Designing a minibinder against a Bacillota HIT domain-containing protein

The target is a HIT domain-containing protein from Bacillota.

Target sequence: MCIFCQIIQKEIPGQVIYEDEQVLAILDISQVTKGHTLVMPKKHTADLVDCDEEIYQHVMKVVKKLSAHILEKTGAAGLNVLSNIHEAAGQTVEHFHVHLIPRYDENDAVEFTFHESSKQNLQEVADNIRMNTL

Starting binder sequence: MSEELKKALEELKRYYPEVKEEVEKIESGEQSIEEMEETIQEIKEIVHEASKKSGKKKKIGPFQLRKIFYLLLQDYVQRKKEAEQ

Predicted complex (target, then binder):
């Protein structure tokens, strides 16, 4: 049982921001910025790709409403909406969750750094990944 | 405690000796979950202030530190389950 499942089952305390039958939203323990929130389905699923469509849609409905609410309540200048898929992208707990990270004008603890990458042929990349049907 | 967590905590103490006391409180296994959460917030603050004073690039970023915190919570729960068996 993953740690988020244990929080959902109230085995470990969490600061609940929103809860319904399918979704739990809690404060992230790290608070990389003030108000850093996690939104997750109560049903265990590994990540966004693994998640059932109906549950995914409800999670994202909550993400949308809660993002507006957090922006208003915290007075943040902006907000990152982030969900990591696999460890290489920074996933630490293998339970689908969406970070809501409020951003302020000052030097906050969050920095997205992009290093120089190799050159790419955009046509070849697009040809390789093009999705012709949903 | 997993080898990954042991290594991460040793690196944390090596790069930020200022957190040694707080990390050892967690390693003692004597804290409640609420006390551990408070200690985690102290570690976060100490690392932030130490990085600021040194004028150096951070050796352990907030993303990596967050990973360490969740590894600590996982270890706590695992130890509690083992003690109940």

Nothing here is measured in a lab: every structure is computed, and each effect is judged by the score of a predicted interface.

The first mutant combines F63->W and F69->Y in binder helix 4, and its predicted affinity is essentially unchanged. F63 only grazes target G90, whereas the larger tryptophan reaches target L82 and H99. Position 69 rests against target S30 with either ring. Added contact need not improve a design, and the starting sequence remains the running best.

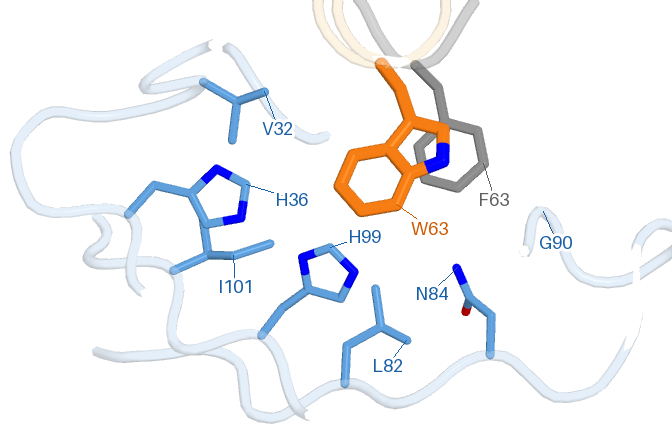
F63->W is shown near target L82, G90 and H99, with the old side chain gray, the new one orange and target residues blue. Only one of the repeated predictions is pictured each time, with dashes for its possible hydrogen bonds; a bond that most other predictions lack is treated as absent in the text.

Q41->K in helix 3, with K67->E in helix 4, gives a poorer predicted binder. Beforehand, Q41 hydrogen-bonds to the backbone of target I29, and K67 lies against target T92. The mutant cannot be placed on the target with confidence, so there are no new contacts to interpret. Either the added charge at 41 or the reversed charge at 67 could be responsible, and neither is kept.

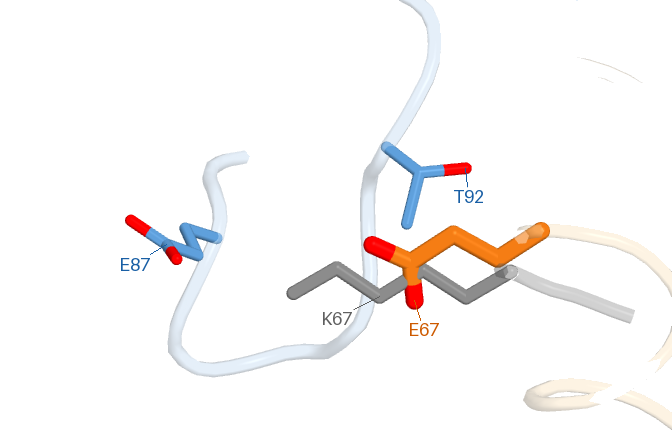
K67->E is shown with target E87 and T92.

With R66->E and Q74->V, both in helix 4, predicted affinity rises sharply. R66 forms a salt bridge with target D28, hydrogen-bonds to T92 and touches S30 and H99. Glutamate gives these up and sits beside D28, a like charge. Position 74 touches target I3 before and after, and valine is a natural nonpolar partner for it.

The neighbors shift too. Binder F63 gains contact with target N84 and a backbone hydrogen bond to T92, binder K67 bonds to the backbone of T92, and binder Y70 loses contact with target D28. Removing the long arginine may let the helix settle more favorably, but the two mutations cannot be credited separately. This mutant becomes the running best.

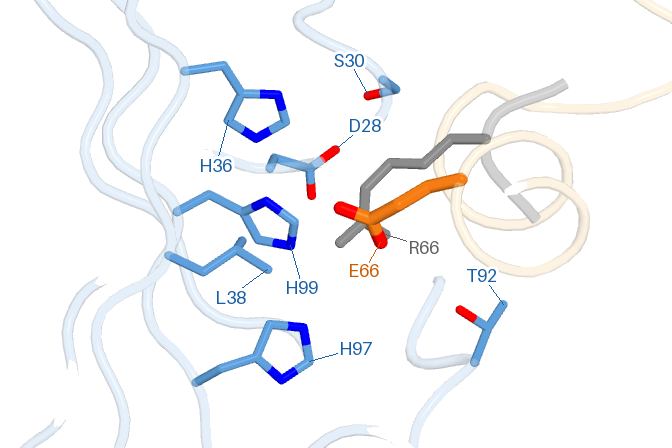
R66->E is shown with target D28, S30, T92 and H99.

The pair H48->N, in helix 3, and K58->N, in a loop, is level with the running best by the score. H48 leans on target A109, which the smaller asparagine only brushes, and position 58 loses its faint contact with the same residue. These contacts appear to matter little, and the pair is not carried forward.

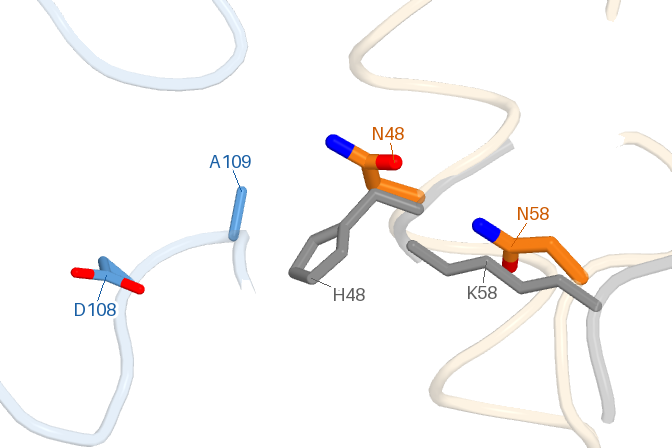
H48->N and K58->N are shown with target D108 and A109.

A mutant carrying E66->L and V77->A in helix 4 is predicted to bind far more weakly. Leucine removes the like charge next to target D28, but offers that carboxylate no polar partner. Alanine shortens a side chain that contacts the nonpolar target I12. No reliable binding arrangement emerges, so the cause stays open and the running best stands.

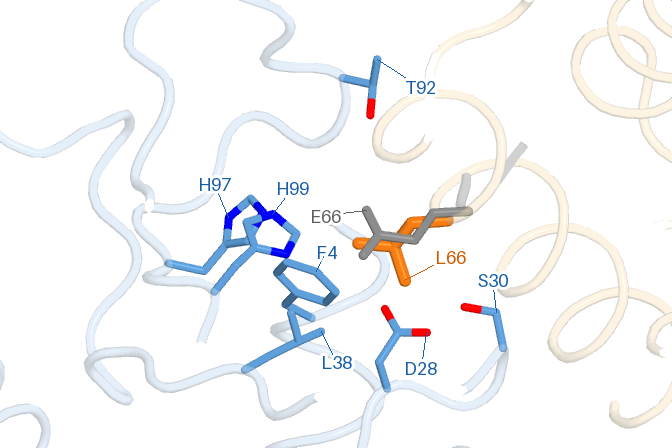
E66->L is shown with target F4, D28, L38 and H99.

Next, F63->W returns alongside E66->K, and predicted affinity falls steeply. In the running best, F63 nestles among target L82, N84, G90 and H99. Lysine at 66 could in principle pair with target D28, yet the model finds no convincing placement for the binder. Because tryptophan is tolerated in the first mutant, suspicion falls on the lysine, although the background differs. Both mutations are dropped.

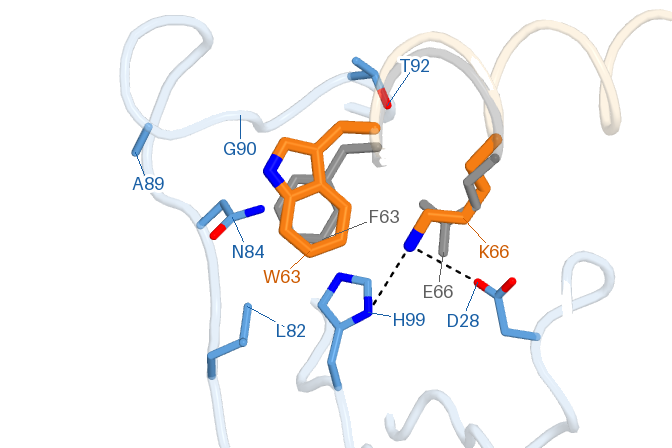
F63->W and E66->K are shown with target D28, L82, T92 and H99.

Combining Q41->K with K67->N makes a much poorer predicted binder. Q41 hydrogen-bonds to the backbone of target I29 and S30, while lysine finds no lasting partner. N67 still touches target T92 but lacks the bond that K67 makes to its backbone, and binder F63 loses its own bond to T92. New contacts from binder E66 to target S30 and binder L73 to target I12 do not compensate. The lost hydrogen bonds on both helices are a plausible cause, and the mutant is set aside.

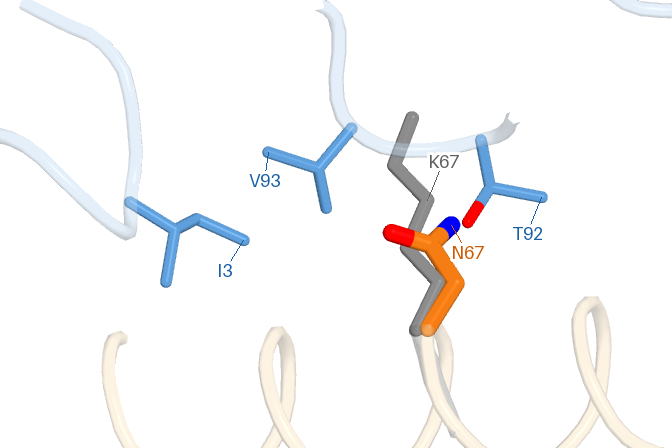
K67->N is shown with target I3, T92 and V93.

M36->L and K52->R, both in helix 3, yield a design that is superior by the score. Neither position has a persistent contact with the target, before or after, so the contacts do not explain the gain. Leucine and arginine both suit helices, and an effect on the binder's own fold is conceivable. This is the new running best.

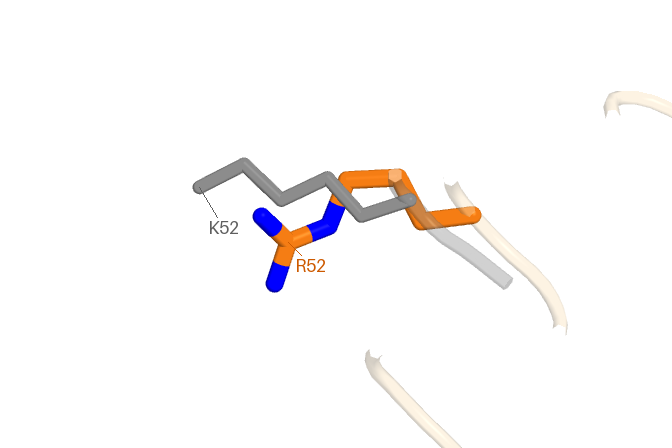
K52->R is shown, with no target residue near enough to draw.

The mutant with L9->M in helix 1 and L72->M and Y76->H in helix 4 is predicted to bind more tightly. Again, none of the old or new side chains engages the target consistently. They may alter how the binder's helices fit together, but the interface offers no explanation. All three join the running best.

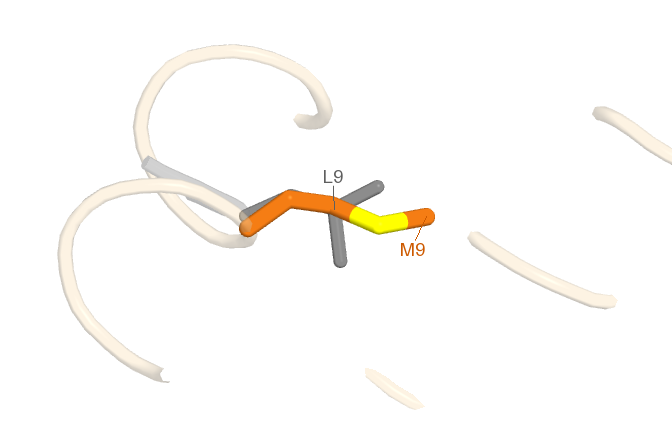
L9->M is shown, with no target residue within drawing range.

Predicted affinity falls with I40->M in helix 3 plus E66->Q and V74->Q in helix 4. Position 40 stays against target I29. Q66 replaces the like-charge pairing with a hydrogen bond to target D28, which looks attractive on paper. Q74, the starting residue restored, bonds to target Q6 and still touches I12, but loses the contact valine makes with I3. The new hydrogen bonds may not repay the lost nonpolar contact, although any of the three mutations could be at fault. None is retained.

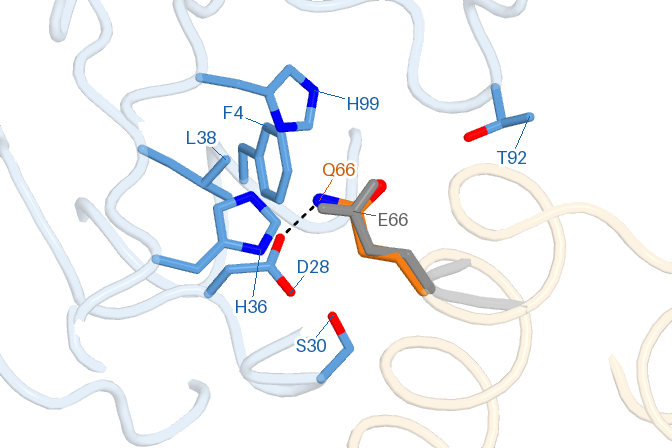
E66->Q is shown with target D28, S30, T92 and H99.

The set K44->A, E66->M and K81->N is far inferior by the score. K44, in helix 3, hydrogen-bonds to the backbone of target S30 and Q31, which an alanine side chain cannot do. Methionine at 66 trades target D28 for F4 and L38, and position 81 in helix 4 stays clear of the target. Binder K67 gains target V93, but binder Q41 loses its bonds to target I29 and S30, and binder L73 leaves target P13. This suggests that helix 3 has lost its polar anchoring, and the running best is unchanged.

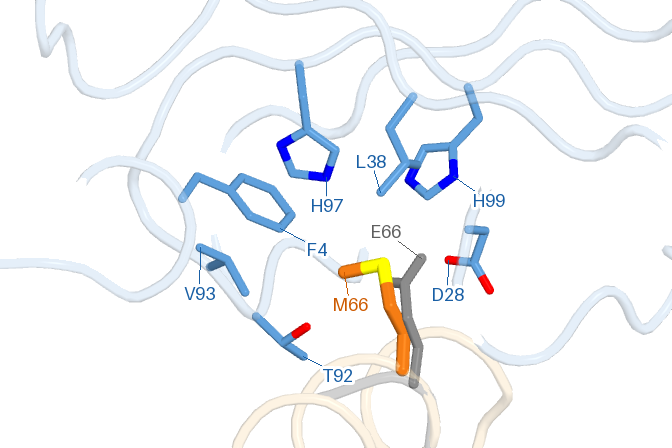
E66->M is shown with target F4, D28, L38 and V93.

For I33->L with K44->N, both in helix 3, predicted affinity holds about steady. Leucine meets target P13 just as isoleucine does. Asparagine keeps the hydrogen bond to the backbone of target S30 but not Q31, and binder Q41 loses its bond to S30. A shorter polar residue at 44 seems to preserve enough of the network, but the pair brings no gain and is not adopted.

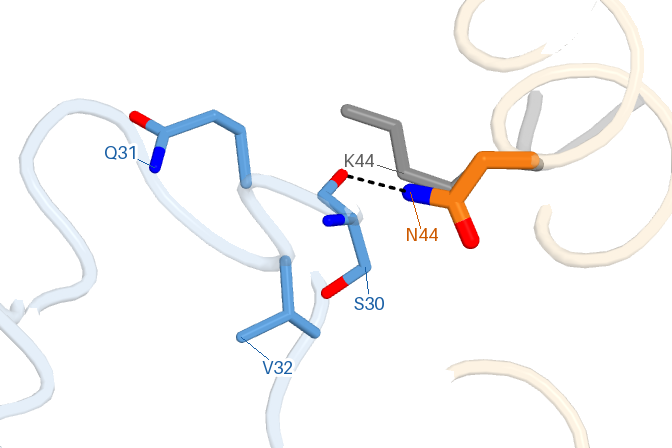
K44->N is shown with target S30, Q31 and V32.

H48->W together with Y70->L is predicted to bind more weakly. Position 48 touches target A109 with either ring. Y70, in helix 4, fills a nonpolar patch made of target I3, F4, I7, I29 and L38, and hydrogen-bonds to the backbone of I29. Leucine keeps I3, F4 and I29 but loses I7, L38 and the hydrogen bond. That makes position 70 the likelier cause, though it is not tested alone. The running best stays.

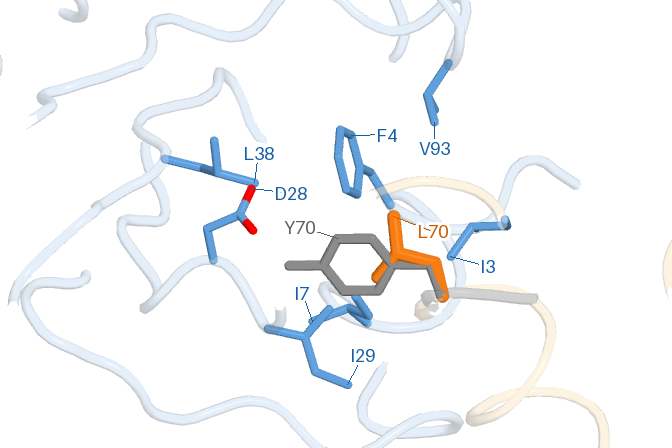
Y70->L is shown with target I3, F4, I7, I29 and L38.

A large fall in predicted affinity follows K44->I, Q64->M and Y70->G. Glycine vacates the tyrosine's patch, only skimming target I3 and I12, and may also weaken helix 4. I44 touches target I29 and S30 but cannot make the lysine's hydrogen bonds. Binder Q41 loses its bonds too, and binder H48 leaves target A109. M64, in helix 4, sits more firmly on target T92, and binder K67, F69 and V74 gain target V93, I29 and Q6, respectively. These scattered gains apparently cannot replace the lost anchors, and the mutant is discarded.

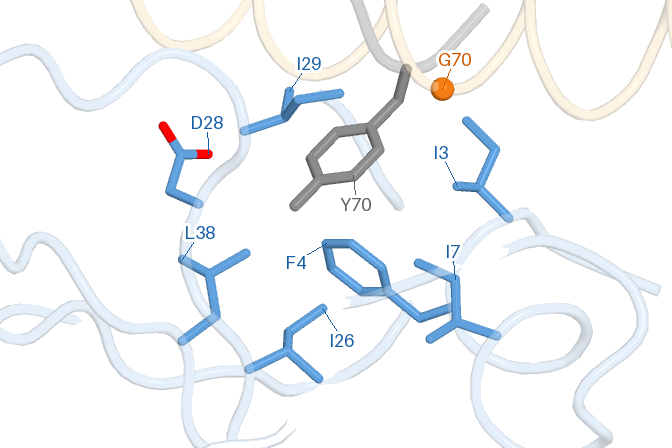
Y70->G is shown with target I3, F4, I7, I29 and L38.

E66->M paired with L71->F in helix 4 is a far poorer predicted binder. Methionine lies against target D28 without the like charge, and position 71 touches target I3 as either residue. The contacts do not account for so large a drop. Neither mutation is kept, and once more relieving the apparent repulsion at 66 comes with no benefit.

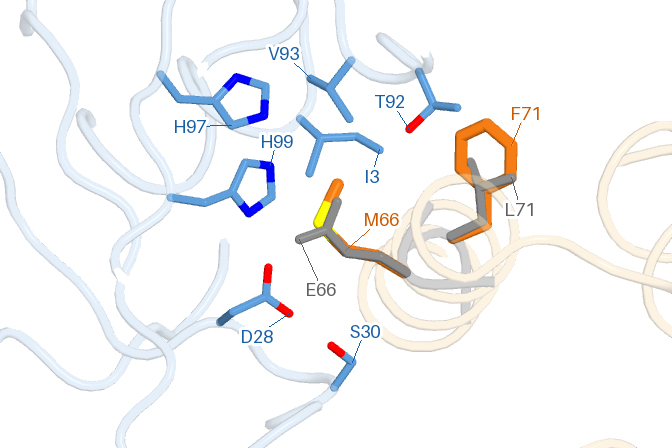
E66->M and L71->F are shown with target I3, D28, T92 and V93.

I33->L with F63->W scores about the same as the running best. Position 33 keeps target P13. Tryptophan retains target L82, G90 and H99 and the backbone hydrogen bond to T92, losing only N84. The site appears to accept either aromatic ring, and the pair is not carried forward.

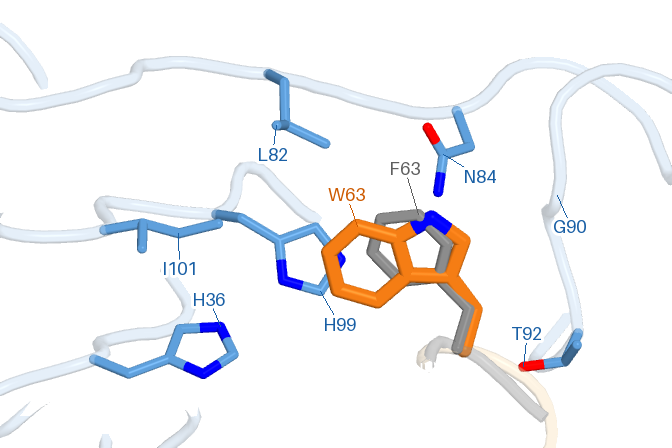
F63->W is shown with target L82, N84, G90, T92 and H99.

The best design overall carries L9->M, M36->L, K52->R, R66->E, L72->M, Q74->V and Y76->H. It is predicted to bind far more tightly than the start, with a confidently modelled interface.

Final binder sequence: MSEELKKAMEELKRYYPEVKEEVEKIESGEQSIEELEETIQEIKEIVHEASRKSGKKKKIGPFQLEKIFYLMLVDHVQRKKEAEQ

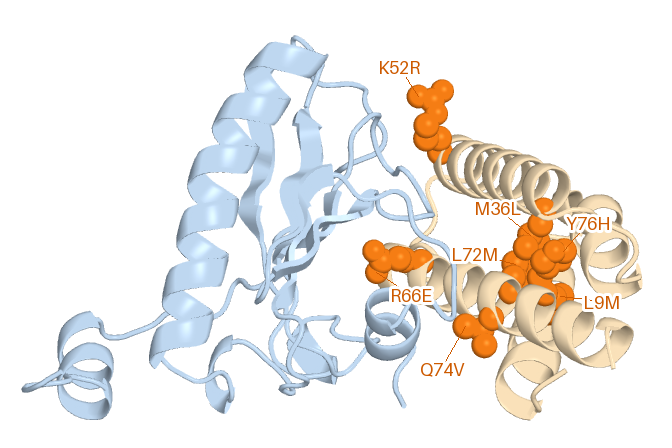
The whole final complex shows the target pale blue, the binder pale orange and the side chains that differ from the start as orange spheres.

The predictions favor a binder whose helix 4 covers the target's nonpolar patch around I3, F4, I7, I12 and I29. Binder Y70 is central, offering both a broad ring and a hydrogen bond, with nonpolar L71, L73, V74 and V77 around it. Binder position 63 suits phenylalanine or tryptophan against target L82 and H99.

They also favor polar side chains that bond to the target's backbone: binder Q41 and K44 along target I29 to Q31, and binder K67 at target T92. Asparagine is tolerated at 44. Binder position 66 does best as glutamate despite the neighboring target D28. Every mutant that replaces this glutamate is inferior by the score, though each also carries other mutations.

The changes to avoid, on the same combined evidence, are a smaller residue at 70, a nonpolar one at 44, lysine at 41, loss of the lysine at 67, and a positive or nonpolar residue at 66. Positions away from the interface also deserve attention, since changes there can raise predicted affinity without touching the target.